Side-chain swaps in a minibinder against a Deinococcus DUF4384 protein

The target is a DUF4384 domain-containing protein from Deinococcus, possibly a single domain of it.

Target sequence: MGLTACGTDSAPVAGAPRAELGLTPSPLRAGDPLTFSLTLSGTPAPWNVALFVENPDGEIQQLLPNRLRTSPVTLAPGAAYQFPGAGAEIQLRAGEPLGTHTALLFAAPAPLNLDGISAYAGAQAAFATVSVQGRGHLETELLTRLRTAGPGVSTLLRFDITR

Starting binder, 80 residues: MDREERREFFRRVAADPERRRFFRAALEIGEVVAQIIVLPEDLPAYKEAGFNLFFDYSGNIYVEITDEEAVEVLREVLEE

Co-folded model of the target and the binder:
Amino acid sequence: MGLTACGTDSAPVAGAPRAELGLTPSPLRAGDPLTFSLTLSGTPAPWNVALFVENPDGEIQQLLPNRLRTSPVTLAPGAAYQFPGAGAEIQLRAGEPLGTHTALLFAAPAPLNLDGISAYAGAQAAFATVSVQGRGHLETELLTRLRTAGPGVSTLLRFDITR
Amino acid sequence: MDREERREFFRRVAADPERRRFFRAALEIGEVVAQIIVLPEDLPAYKEAGFNLFFDYSGNIYVEITDEEAVEVLREVLEE
């Protein structure tokens, strides 16, 4: 195999950065273990990511980073990242409240400044609770914090939890 | 883990009032399955003991105890 450096490479990618977010299993019932899949493409380098979930009541939890993984999570272009990851110590399970949830994946070239956006509700909490009301305000706040560092991208995934 | 090992384990992880409150709350809900809120600092002990652990997206961490004998031992410890 004489690799012209790129025997398997497609034509040069000139596309804008894109984030993709998936979830297994689908459909999802209360109690089911679940895994988010995060993918980033079109970036020149690994970017920083954060993952949030808005429940039907409008509360938003910060799943990445979290109390068990406080260091920044970065994602190389083309790589898939699973949360929870392979070999994860703890399952993530669907639970109350039932109904439509919206996951938000946000990615940016600079470290994400989350100070004041979220806080842990108590010693038992593994995920921080977002203090701003509603997903749209969260996105706006994150973009505002990135103005000097370069543009971020985001993507959404709606999913239902049923009994 | 035999019955005495389970008893010693539960005495250790439920030594303080806050943790005991979580244990009691879980047992009031379930008869043969307990899902008990645990603190992140206790995770290594539960993992070493072979318990199933999970969290939901609301951010509480739970140990799940499905063994009826283990649940009985837990109740006995809480009555001490």

All structures and binding outcomes described here are computed predictions, and none has been measured.

The starting binder is the reference for the first candidate, which carries F54S, S58H and N60T. Phe54, on the binder's second strand, lies against the target's Gln91 and Arg93. Binder residues Ser58 and Asn60 only graze the target, the former at Gln61 and Phe127, the latter at Gln124. The candidate is disfavored by the calculation, which finds no reliable placement for it. Losing the aromatic ring is a plausible cause, though the three swaps cannot be separated.

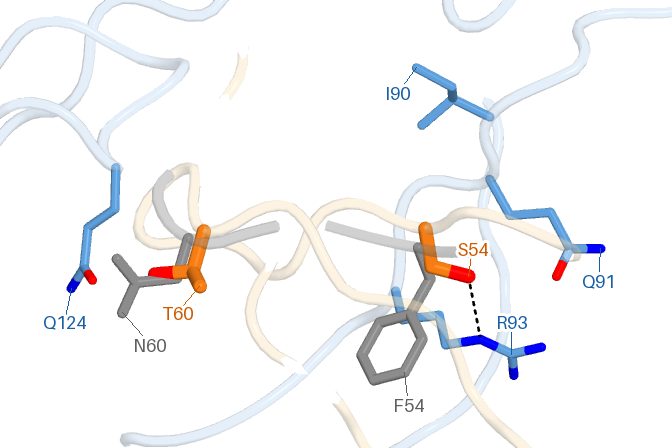
F54S and N60T near target Ile90, Gln91, Arg93 and Gln124, with old side chains in gray, new ones in orange and target residues in blue. Throughout, dashed lines are the polar contacts of just the one model drawn; some don't hold up in repeat predictions, and the text doesn't count them.

P40L and K47I both fall in the binder's third helix, where Pro40 rests on target Arg67 and Gln124, and Lys47 on target Glu89. The calculation favors the pair, and this candidate becomes the reference. Both new residues keep those partners, and Leu40 adds a hydrogen bond from its backbone to Gln124, although binder Ile37, Leu39 and Ile61 give up some packing. Unlike proline, leucine has a backbone NH to donate, which may help, but the gain belongs to the two swaps together.

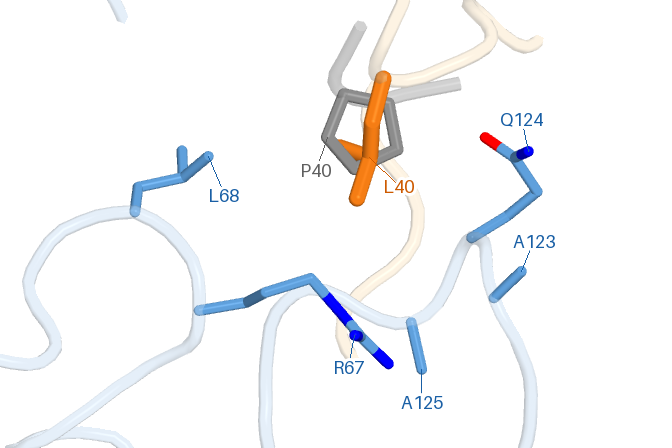
P40L beside target Arg67, Leu68, Ala123, Gln124 and Ala125.

The next candidate combines L40E, I47K and Y57G. Binder Leu40 and Ile47 hold the contacts just described, while Tyr57, in a binder loop, touches target Val53, His101 and Ile161 and hydrogen-bonds to the histidine. This combination is strongly disfavored. The binder settles in a different pose, with salt bridges from Glu40 to target Arg147 and from Lys47 to target Glu139, and a backbone bond from Gly57 to target Gly150. Removing so much nonpolar surface probably undermines the original site, and the new charge pairs do not compensate.

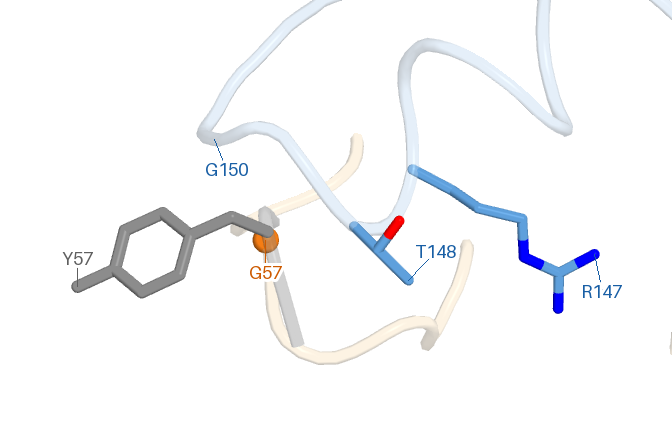
Y57G, with the old binder laid onto the new pose near target Arg147, Thr148 and Gly150.

E41A and F54K replace binder Glu41, which only brushes target Gln124, and Phe54, the ring over target Gln91 and Arg93. The calculation strongly disfavors the candidate and cannot place it with confidence. Lysine would put a positive charge next to Arg93 as well as removing the ring, a likely liability, although E41A may contribute.

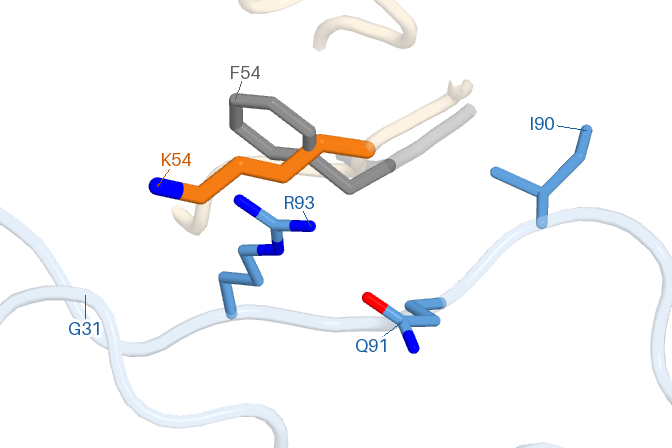
F54K, with the variant laid onto the earlier design's pose near target Gly31, Ile90, Gln91 and Arg93.

Another candidate brings together E28A, Y57M and N60R. Of the binder residues replaced, only Tyr57 has lasting contacts, with target Val53, His101 and Ile161. The set is favored by the calculation and is carried forward as the reference. Met57 keeps Val53 and reaches target Leu92, giving up Ile161 and the hydrogen bond to His101. A flexible, nonpolar chain may fit this hydrophobic patch better than a rigid phenol. Ala28 and Arg60 make no lasting contact, but indirect contributions from them cannot be excluded.

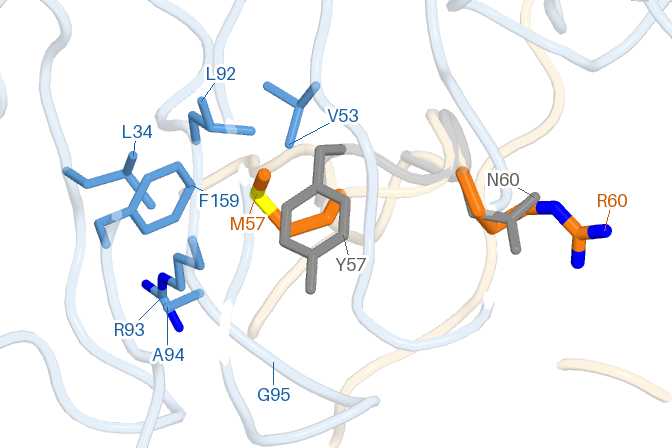
Y57M and N60R, with target Leu34, Val53, Leu92, Arg93, Ala94, Gly95 and Phe159.

F55Y and I61A alter neighboring binder strands. Phe55 sits among target Leu68, Ile90, Ala126 and Phe127, and its backbone hydrogen-bonds to Gln91 and Arg93, while Ile61 touches Ala126. The calculation is about indifferent, so the reference stays. Tyr55 reproduces the contacts of phenylalanine. Ala61 no longer reaches the target, binder Leu40 picks up Ala126, and binder Leu43 loses Leu68. The site appears to accept an added hydroxyl, unless the two swaps have offsetting effects.

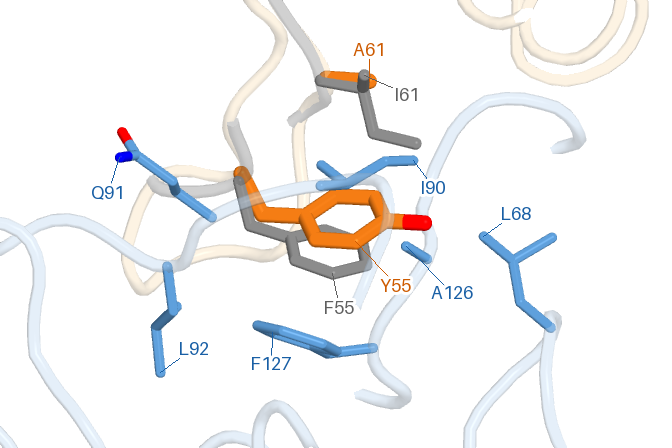
F55Y and I61A, with target Leu68, Ile90, Gln91, Leu92, Ala126 and Phe127.

L53E is a single swap on the binder's second strand, where Leu53 leans on target Ile90 and forms a backbone hydrogen bond with Gln91. It is strongly disfavored, and no dependable pose emerges. A carboxylate is a poor partner for isoleucine and would also lie near target Glu89. Glutamate could make the same backbone bond, so the nonpolar side chain seems necessary to support the strand pairing.

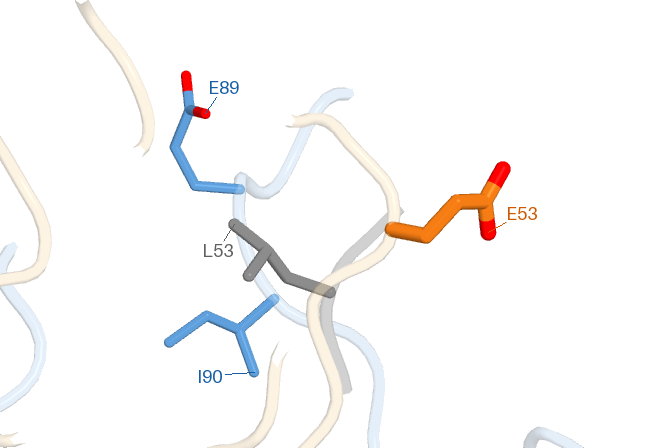
L53E next to target Glu89 and Ile90.

In the candidate with L43F, I47N and D56N, the binder residues replaced are Leu43, which contacts target Leu68 and Ile90, Ile47, which contacts Glu89, and Asp56, which only skims Leu92, Arg93 and Phe127. The calculation disfavors it by a wide margin and leaves its placement uncertain. Extra bulk at 43, lost nonpolar surface at 47 and the removal of a negative charge near Arg93 could each play a part.

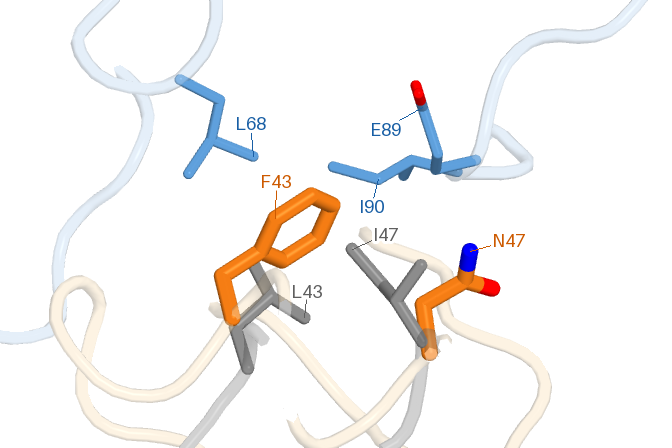
L43F and I47N near target Leu68, Glu89 and Ile90.

L43F appears again, now with F55W. Binder Leu43 and Phe55 share target Leu68 and Ile90, and Phe55 also meets Ala126 and Phe127. The pair is heavily disfavored. Both new residues keep the old contacts, and Trp55 extends to target Asn66, Phe83 and Leu92. Binder Ile37 gains Gln124, while Leu40 gains Ala126 but loses its backbone bond to Gln124. Two enlarged side chains may crowd the same patch, so broader contact need not mean a better fit.

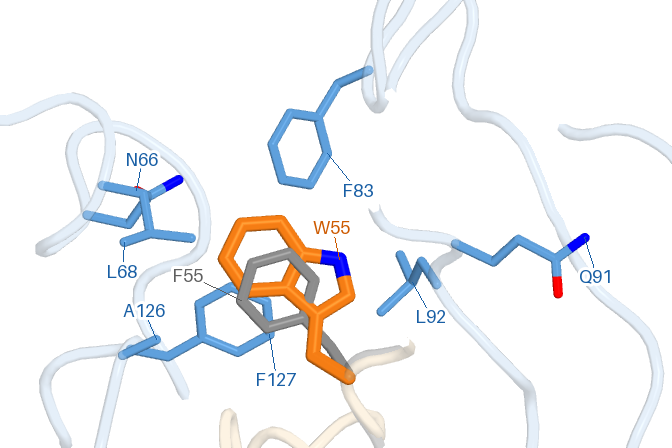
F55W among target Asn66, Leu68, Phe83, Gln91, Leu92, Ala126 and Phe127.

F54L changes only the binder ring that covers target Gln91 and Arg93. The calculation strongly disfavors it. Leu54 still touches both residues, but binder Met57 loses Val53, and Leu40 loses its bond to Gln124 while gaining Ala126. Hydrophobicity alone seems insufficient here. A flat aromatic face can stack against amide and guanidinium groups in a way that branched leucine cannot.

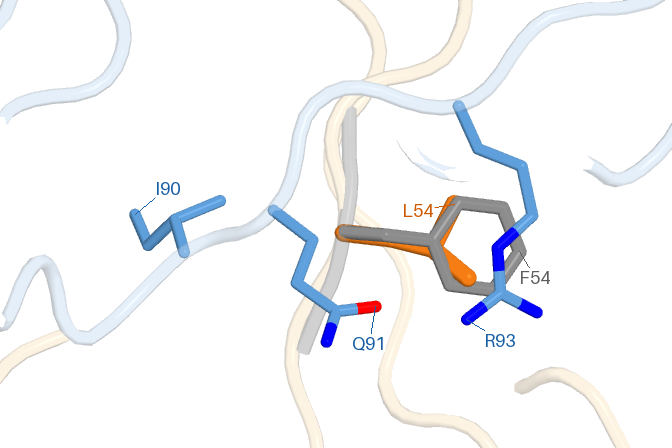
F54L beside target Ile90, Gln91 and Arg93.

A34P lies in a binder loop, at an alanine with no lasting target contact. This swap is favored by the calculation and joins the reference. Pro34 does not engage the target either, so contacts offer no explanation. Proline restricts the backbone and may steady the loop leading into the binder's first strand.

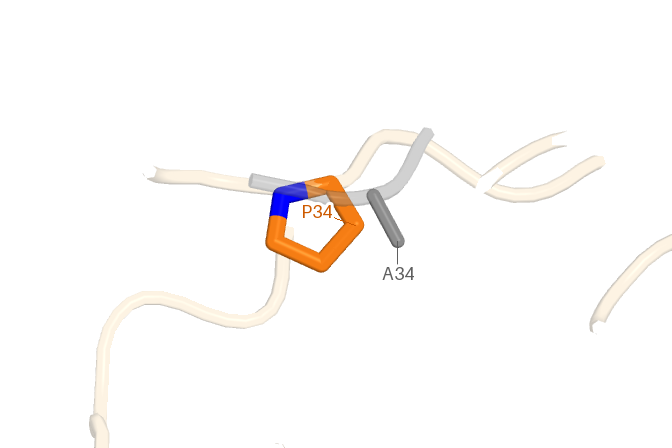
A34P, with no target residue close enough to be drawn.

L53Y returns to the binder leucine that rests on target Ile90 and pairs by its backbone with Gln91. The candidate is sharply disfavored and has no trustworthy pose. Taken with L53E, this suggests that the position needs a nonpolar side chain of moderate size, with little tolerance for a charge or a large ring bearing a hydroxyl.

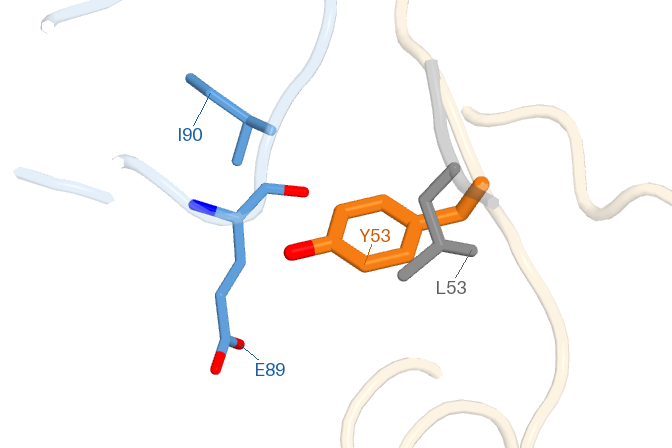
L53Y next to target Glu89 and Ile90.

L40E and E64R are tried together. Binder Leu40 contacts target Arg67 and Gln124, and Glu64, on the binder's third strand, forms a salt bridge with target Arg93. The calculation strongly disfavors the pair, again without settling on a pose. Arg64 would turn an attraction into a repulsion. Glu40 has now appeared in two disfavored candidates despite the nearby Arg67, though never on its own.

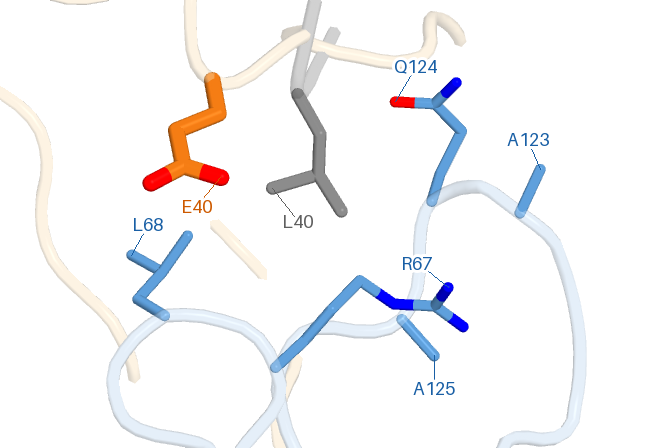
L40E, with the variant laid onto the earlier design's pose near target Arg67, Leu68, Ala123, Gln124 and Ala125.

L40A comes with S58N. Binder Leu40 lies against target Arg67 and Gln124 and bonds to the latter through its backbone, whereas Ser58 hardly reaches Gln61 and Phe127. This candidate is disfavored. Ala40 keeps Arg67 but shifts its backbone bond to target Ala123, and Asn58 bonds to the backbone of target Glu96. Binder Ile37, Leu39 and Met57 gain packing, while Glu41 loses a hydrogen bond that it makes to Gln124 in the reference. The lost contacts at Gln124 may outweigh these additions.

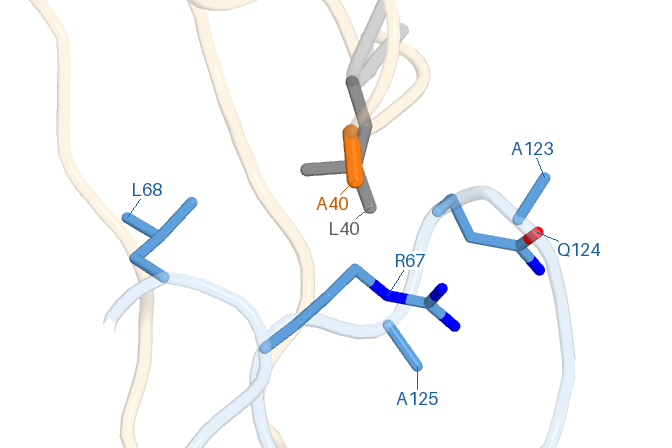
L40A beside target Arg67, Leu68, Ala123, Gln124 and Ala125.

Q35L replaces a glutamine on the binder's first strand that makes only glancing contact with target Arg93. The calculation disfavors the swap. Leu35 finds no lasting partner, and so small a change in contacts leaves the result largely unexplained. A polar side chain may suit the surroundings of the arginine better.

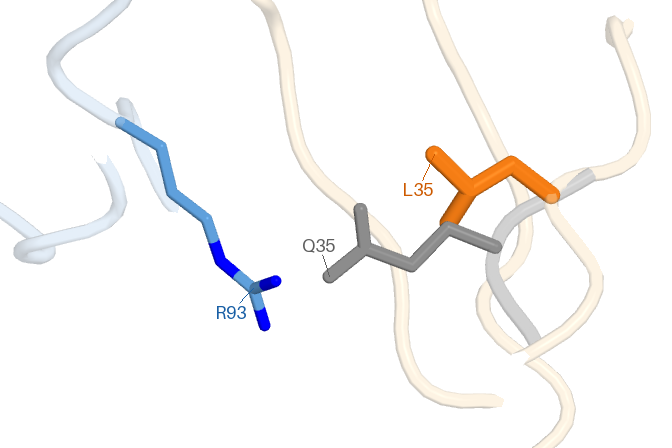
Q35L near target Arg93.

I47L and F54M exchange binder Ile47, which touches target Glu89, and Phe54, which spans target Gln91 and Arg93. The pair is disfavored by the calculation. Leu47 keeps Glu89, but Met54 retains only Arg93. The swaps are not separated, yet the result fits the pattern of serine, lysine and leucine at 54, none of which offers a flat ring.

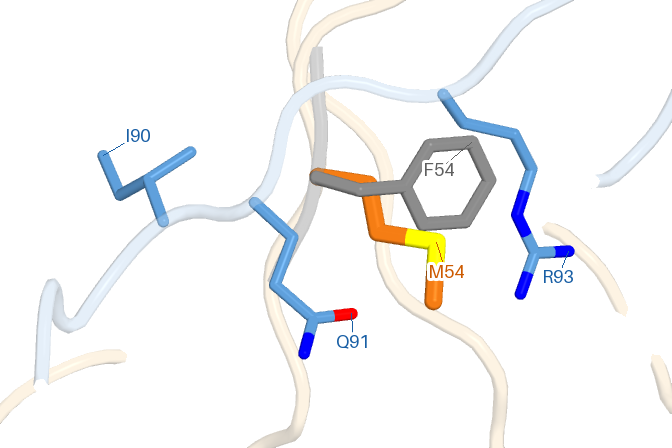
F54M beside target Ile90, Gln91 and Arg93.

G30N and V33R change two binder loop residues that have no lasting contact with the target. The calculation favors this candidate, which becomes the reference. Asn30 and Arg33 also stay clear of the target, while binder Leu40 loses Arg67 and Ile61 loses Ala126. The contacts do not account for the gain, which may instead reflect the loop's shape or a more polar surface.

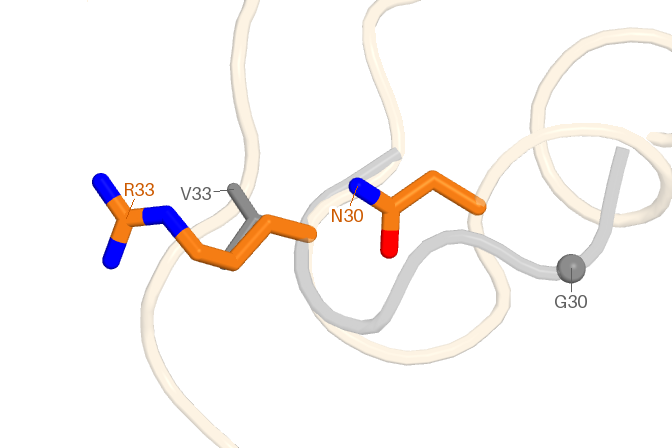
G30N and V33R, with no target residue close enough to be drawn.

This candidate is the best overall, with a confidently predicted interface, and the calculation favors it greatly over the starting binder. It carries E28A, G30N, V33R, A34P, P40L, K47I, Y57M and N60R.

Final sequence: MDREERREFFRRVAADPERRRFFRAALAINEVRPQIIVLLEDLPAYIEAGFNLFFDMSGRIYVEITDEEAVEVLREVLEE

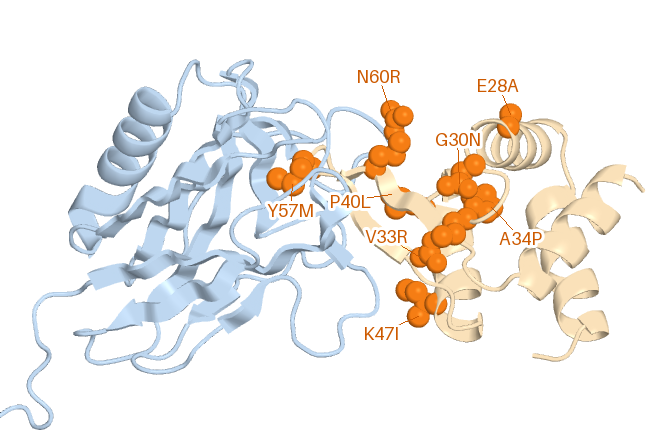
The final complex, with the target in pale blue, the binder in pale orange and the side chains that differ from the start as orange spheres.

Against this target, the predictions favor a binder strand whose residues 53 and 55 pair through their backbones with target Gln91 and Arg93. Along that strand they favor leucine at 53 against Ile90, phenylalanine at 54 across Gln91 and Arg93, and phenylalanine or perhaps tyrosine at 55 among Leu68, Ile90, Ala126 and Phe127. Just beyond it, binder Met57 supplies flexible nonpolar contact with Val53, Leu92 and Ala94, Gly59 bonds to the backbone of Ala126, and acidic Glu64 pairs with Arg93.

On the binder's third helix, the favored arrangement has aliphatic side chains, with Leu40 at target Gln124, Leu43 on Leu68 and Ile90, and Ile47 at Glu89, along with a hydrogen bond from Glu41 to Gln124. Away from the interface, proline at binder position 34 and the pair Asn30 and Arg33 are also favored. The predictions argue against glutamate or tyrosine at 53, loss of the ring at 54, leucine at 35, and enlarging 43 and 55 together. On the less direct evidence of combined swaps, they also discourage a small or acidic residue at 40, glycine at 57, and positive charge facing the target's Arg93.